The target is a bacterial DUF2203 family protein.

Target sequence: MRSWRAGRQCIRRRCHSTCLSEPVKLYSVEEAQAALPEIIPVLEGISAAYVELRALQASLSAEVRGASGDGHLLANPWQEGGKNRVEELNRELRRGAAELDRRGVELKDPEKGLSDFFHDRHGRIVFLCFQLGEARIQYWHELRAGFAGRQPLWVT

Starting binder sequence: DERLRALRRTLAAIIAAGANGDDDELIAATRRFIRAARRIIREDPRARRRIRDIIELVLELFGFLAERFFREIRRELERLRRLAR

Predicted starting complex, target first:
Amino acid sequence: MRSWRAGRQCIRRRCHSTCLSEPVKLYSVEEAQAALPEIIPVLEGISAAYVELRALQASLSAEVRGASGDGHLLANPWQEGGKNRVEELNRELRRGAAELDRRGVELKDPEKGLSDFFHDRHGRIVFLCFQLGEARIQYWHELRAGFAGRQPLWVT
Amino acid sequence: DERLRALRRTLAAIIAAGANGDDDELIAATRRFIRAARRIIREDPRARRRIRDIIELVLELFGFLAERFFREIRRELERLRRLAR
Repeated sequence: MRSWRAGRQCIRRRCHSTCLSEPVKLYSVEEAQAALPEIIPVLEGISAAYVELRALQASLSAEVRGASGDGHLLANPWQEGGKNRVEELNRELRRGAAELDRRGVELKDPEKGLSDFFHDRHGRIVFLCFQLGEARIQYWHELRAGFAGRQPLWVT
Repeated sequence: DERLRALRRTLAAIIAAGANGDDDELIAATRRFIRAARRIIREDPRARRRIRDIIELVLELFGFLAERFFREIRRELERLRRLAR
């Protein structure tokens, strides 16, 4: 019981079958709010990298649709700079995600910077929900409800 | 070659779904790609290196996204990569 009161609770993370039950940090509203100055730049970096990656994908998609010979597509449709940039963007995304993982923050939508904080609300574990552009922590939702099911903290 | 053209169509669908953020189509197109690639590997082992290069492209294109959000599909692609070795 002491781990719950220290802001950690043993909750199974939803991930690959080899994932272990790990304690997760539970955030009070105040703790989540205090973390935002450090988390927002991480989310901004993730969002920027994701948006650029989508732009590279769109460029490649147009090239694949326009291909006439079967050998060219199958050999290597990337220019060397494009492949290197995709690798760099993926490294940036992994680094940002790892930082959120260390903080116990769940990344839900990389483009919008949607993230969730585990929170004990009246004895039940829920998510505090934050999206880039919001001024503060104001919403919660059930673990499976997602963004669409979020509710203001002061109403319920 | 009809098999290679079919594979190219599935690759184009994967890339388009990724660019559009259409997760359901991304999963469906990737599974079609896997089926088409497995057929080529079984029927024409000489195509293995070319198929391996395309598998690496798909894995690189969605690296982080597959690792975080599409783990089952990533495992399926990794199994396909091993078959193409």

All structures and outcomes here came from computational prediction rather than measurement, so real binding may differ.

The first variant was A19V+F64Y. Binder A19, in helix 1, lay against target Q57 and A58 and made a backbone hydrogen bond with R54, while binder F64, in helix 3, rested on target L93, R94 and A97. Predicted binding was sharply reduced, and no reliable complex emerged. A branched valine may have crowded a close approach, or the tyrosine hydroxyl may have been buried without a partner.

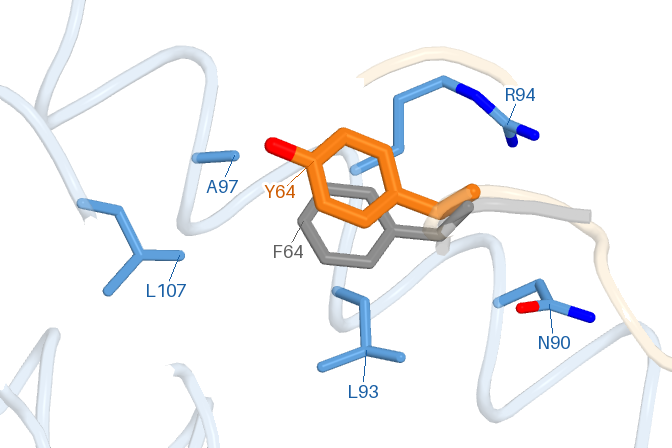
F64Y is shown with target N90, L93, R94, A97 and L107, the old side chain in gray, the new in orange and target residues in blue. The close-ups each come from a single predicted structure, whose polar contacts are dashed; only those that persist from model to model count as bonds in the text.

In A12D+R68S, binder A12 had touched target V64, and binder R68 had formed a salt bridge with target D101. This variant ranked far lower than the starting design, with its placement uncertain. Putting a carboxylate beside a valine and removing an ion pair were both plausible costs.

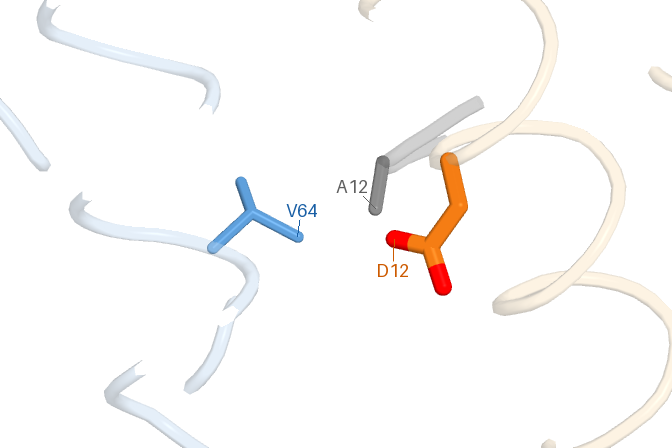
A12D is shown beside target V64.

L57K+G63S+E67S changed binder helix 3. L57 had leaned on target P77 and W78, G63 had only grazed target N90 and R94, and E67 had formed a salt bridge with R94. The combination was predicted to diminish binding greatly. Without a dependable structure, I could only suspect the charge introduced beside nonpolar rings, or the missing salt bridge.

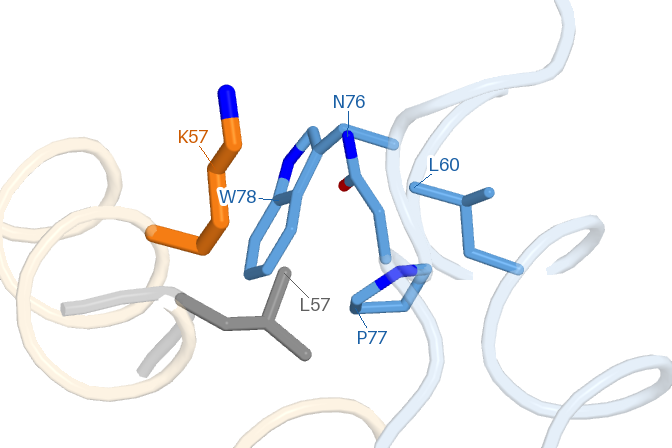
L57K is shown with target L60, N76, P77 and W78.

R8N+L57M replaced the binder arginine lying along target D70 and L73, and the leucine against target P77 and W78. Predicted binding improved, and this became the template, the design on which later substitutions were made. N8 touched target S68 and hydrogen-bonded to the backbone of H72, while M57 kept the leucine's partners. A short amide may have suited the loop's exposed backbone, although the methionine could also have contributed.

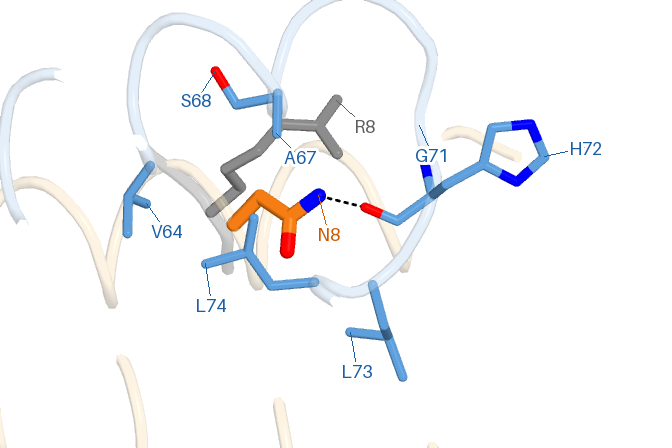
R8N is shown with target V64, A67, S68 and G71 through L74.

Next came D1E+D24E+F64M. Binder D1 had just brushed target G71, D24 had no consistent partner, and F64 sat among target L93, R94, A97 and L107. The variant ranked much worse than the template and could not be positioned with confidence. Because the other substitutions were conservative and peripheral, losing the flat aromatic ring was the likeliest cause, though it was not tested alone.

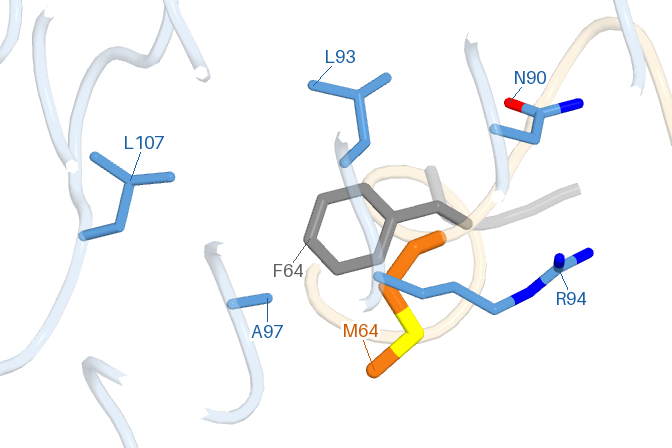
F64M is shown among target N90, L93, R94, A97 and L107.

R50A shortened a binder helix 3 residue that had touched target L73 and hydrogen-bonded to its backbone. It ranked higher and became the template. A50 still touched L73 without the hydrogen bond, and binder F62 gained contact with target Q57. A methyl group may have been a better neighbor for the leucine than a long, charged side chain that is costly to immobilize.

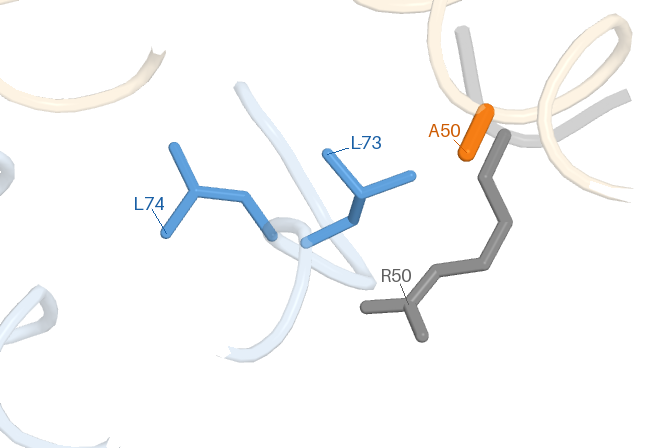
R50A is shown next to target L73 and L74.

In L4Q+R9L+R85Q, binder L4 had contacted target G71 and L73, whereas neither arginine had a lasting target contact. The set was predicted to boost binding and was carried forward as the template. Q4 lay against target H72 and L73 and hydrogen-bonded to the L73 backbone, and binder D1 gained a backbone hydrogen bond with target G71. L9 and Q85 stayed clear of the target. Better pairing with the loop was a reasonable explanation, but the substitutions were not separated.

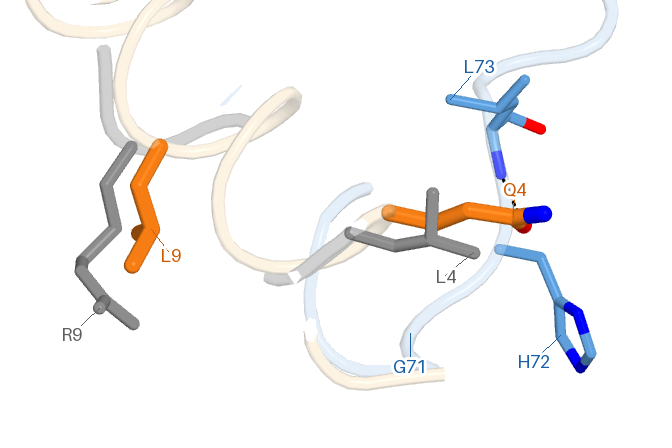
L4Q and R9L are shown with target G71, H72 and L73.

F69W+R71A enlarged the binder ring touching target L107 and P110 and trimmed a helix 4 arginine with no regular partner. Predicted binding was essentially unchanged, so the template was kept. W69 reached the same residues, suggesting that this patch accepted a larger aromatic without rewarding it.

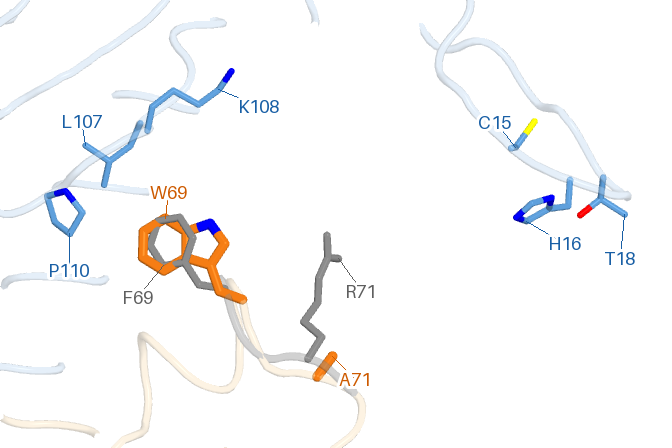
F69W and R71A are shown with target C15, H16, T18, L107, K108 and P110.

Q4H+E60N altered the binder glutamine bonded to the target L73 backbone, and a glutamate that touched target W78 and sat near the like-charged E87. The variant ranked about level with the template and was not adopted. H4 kept its neighbors but lost the hydrogen bond. N60 removed the charge clash while retaining W78 and a backbone hydrogen bond with target N90. Either the effects canceled or neither mattered much.

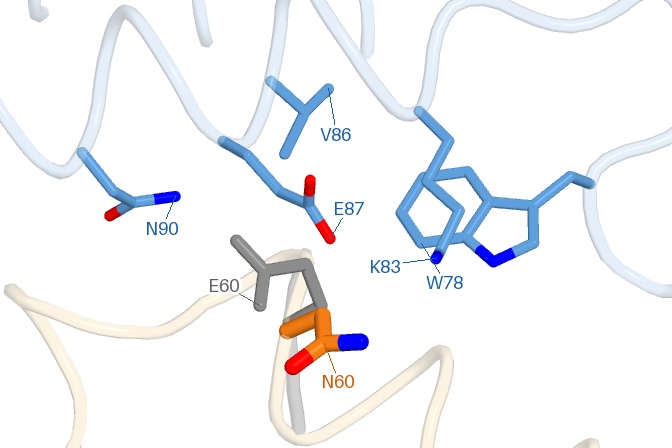
E60N is shown with target W78, K83, V86, E87 and N90.

G18S added a side chain where binder helix 1 passed lightly by target R54 and Q57. It ranked far worse. S18 did hydrogen-bond to Q57, but binder L7, I15 and I54 lost their respective contacts with target L73, V64 and P77. Even a serine may have been enough to nudge the binder out of position, at a cost the new bond could not repay.

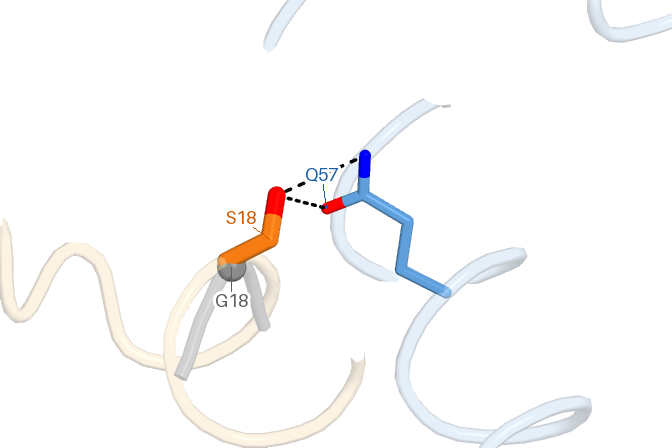
G18S is shown beside target Q57.

With Q4S+F69L, the residues replaced were the binder glutamine at target H72 and L73 and the phenylalanine on target L107 and P110. Predicted binding fell steeply. S4 stayed by the loop without the hydrogen bond, and L69 no longer held on to the target. Since the histidine variant had lost that bond without an overall penalty, I suspected position 69 more.

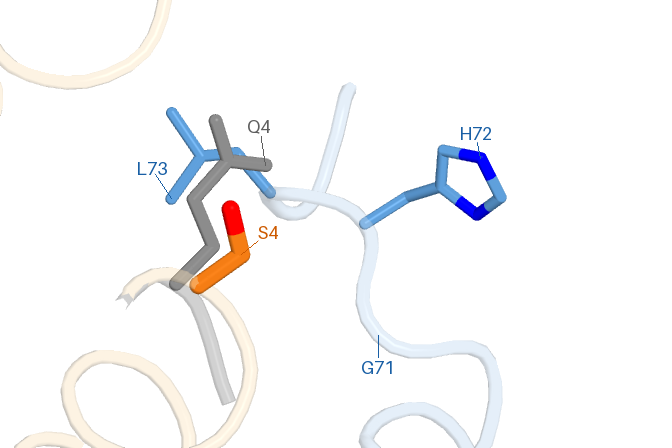
Q4S is shown with target G71, H72 and L73.

Q4H+A12R+R68A changed the same binder glutamine, an alanine loosely facing target S61, V64 and R65, and the arginine paired with target D101. It ranked far below the template. H4 retained only target L73, R12 lay against target R65, and A68 gave up the salt bridge, while binder D1, L7 and L11 lost contacts too. H4 had been tolerated earlier, which pointed toward the adjacent positive charges or the lost ion pair.

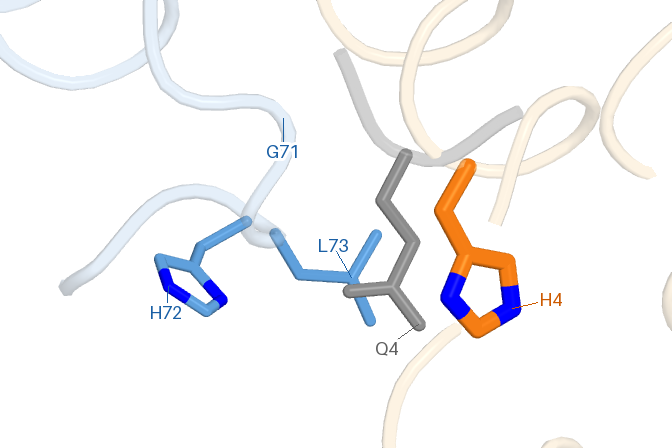
Q4H is shown with target G71, H72 and L73.

Q4G+F64L+E67R removed the binder's amide at target L73, its ring near target L93 and A97, and its acid paired with target R94. A large drop in binding was predicted, and the model found no trustworthy arrangement. R67 would have faced another arginine, leucine would have covered the F64 site differently, and glycine could have loosened helix 1. Any of these might have been responsible.

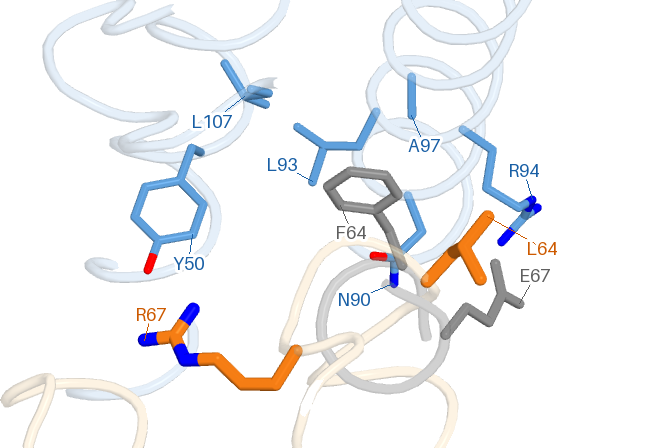
F64L and E67R are shown with target Y50, N90, L93, R94, A97 and L107.

In G21A+F62Y+E67K, binder G21 had been a loop residue skimming target R54, F62 had touched target Q57, and E67 had paired with target R94. This variant ranked much lower, with no convincing docking. Charge reversal opposite R94 was again a suspect, though the loop may also have needed glycine's flexibility, and the tyrosine could not be cleared.

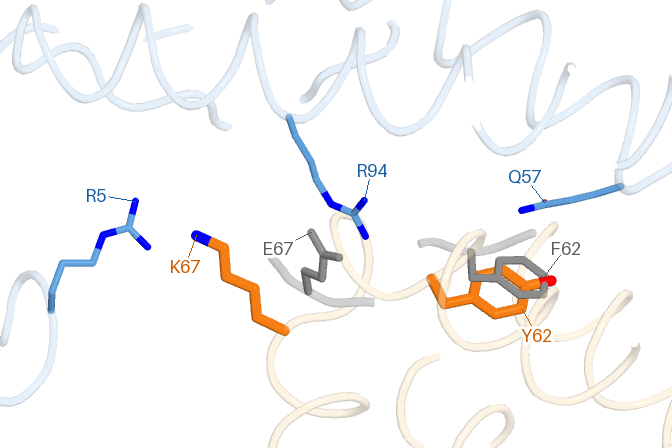
F62Y and E67K are shown with target R5, Q57 and R94.

A47V+M57Y+E60D involved binder A47, at the fringe of target L73; M57, on target P77 and W78; and E60, by target W78 and E87. Predicted binding stayed about the same, and the template remained. V47 reached L73, Y57 kept the methionine's partners, and D60 kept the backbone bond with target N90 while losing W78 and E87. Contacts elsewhere were both gained and lost, so the changes may have balanced out.

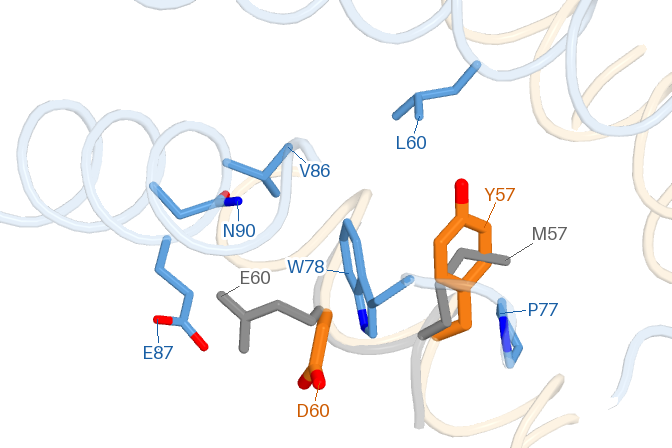
E60D and M57Y are shown with target L60, P77, W78, V86, E87 and N90.

L61M replaced a binder leucine nestled among target Q57, L60, W78 and V86. On its own, it was predicted to diminish binding severely. M61 kept Q57 and W78 but lost L60 and V86, and binder contacts with target L73 and P77 also thinned. The pocket appeared to need leucine's branched shape, which an equally nonpolar but linear chain did not supply.

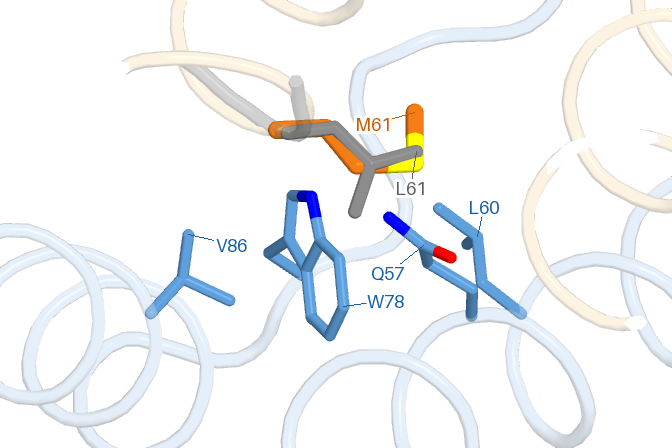
L61M is shown among target Q57, L60, W78 and V86.

F69V shrank the binder side chain resting on target L107 and P110. It ranked worse than the template. V69 had no stable target contact, just as with leucine, whereas tryptophan had kept both partners. The patch therefore seemed to require the reach of an aromatic ring.

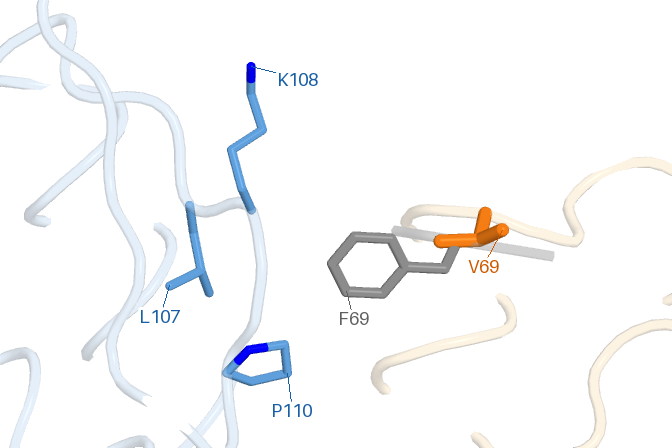
F69V is shown with target L107, K108 and P110.

The best design overall carried L4Q+R8N+R9L+R50A+L57M+R85Q. It ranked far higher than the starting design, and its interface was predicted with confidence.

Final sequence: DERQRALNLTLAAIIAAGANGDDDELIAATRRFIRAARRIIREDPRARRAIRDIIEMVLELFGFLAERFFREIRRELERLRRLAQ

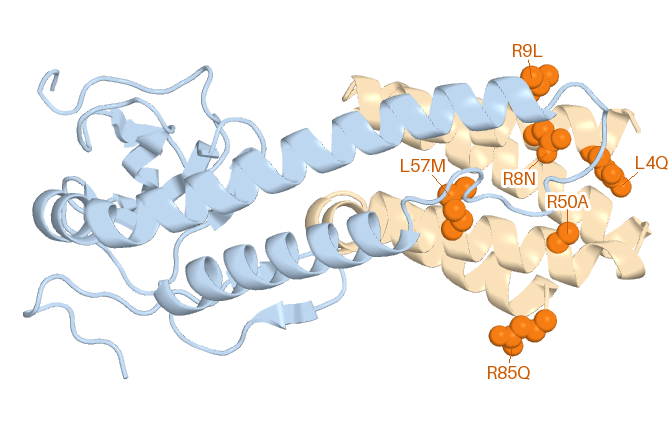
The final complex is shown with the target in pale blue, the binder in pale orange and the side chains that differ from the start as orange spheres.

For this target, the predictions favored a nonpolar face on binder helix 3: leucine at 61 for the pocket around target L60, W78 and V86, phenylalanine at 64 against target L93 and A97, and phenylalanine or tryptophan at 69 for target L107 and P110. Binder position 57 accepted leucine, methionine or tyrosine against target P77 and W78, and position 60 tolerated several polar residues. Keeping binder E67 and R68 opposite target R94 and D101 looked prudent, although the evidence for these, as for F64, came only from combined substitutions.

At the target's G71 to L73 loop, the favored design used amides at binder positions 4 and 8 to bond with the backbone, and a small alanine at 50. Along helix 1, binder L11 and I15 covered target V64, while positions 12, 18 and 19 seemed best left small, with the clearest evidence for G18. The predictions argued against methionine at 61, serine at 18 and smaller aliphatic residues at 69 and, less directly, against charges at 12 or 57 and a positive residue facing target R94.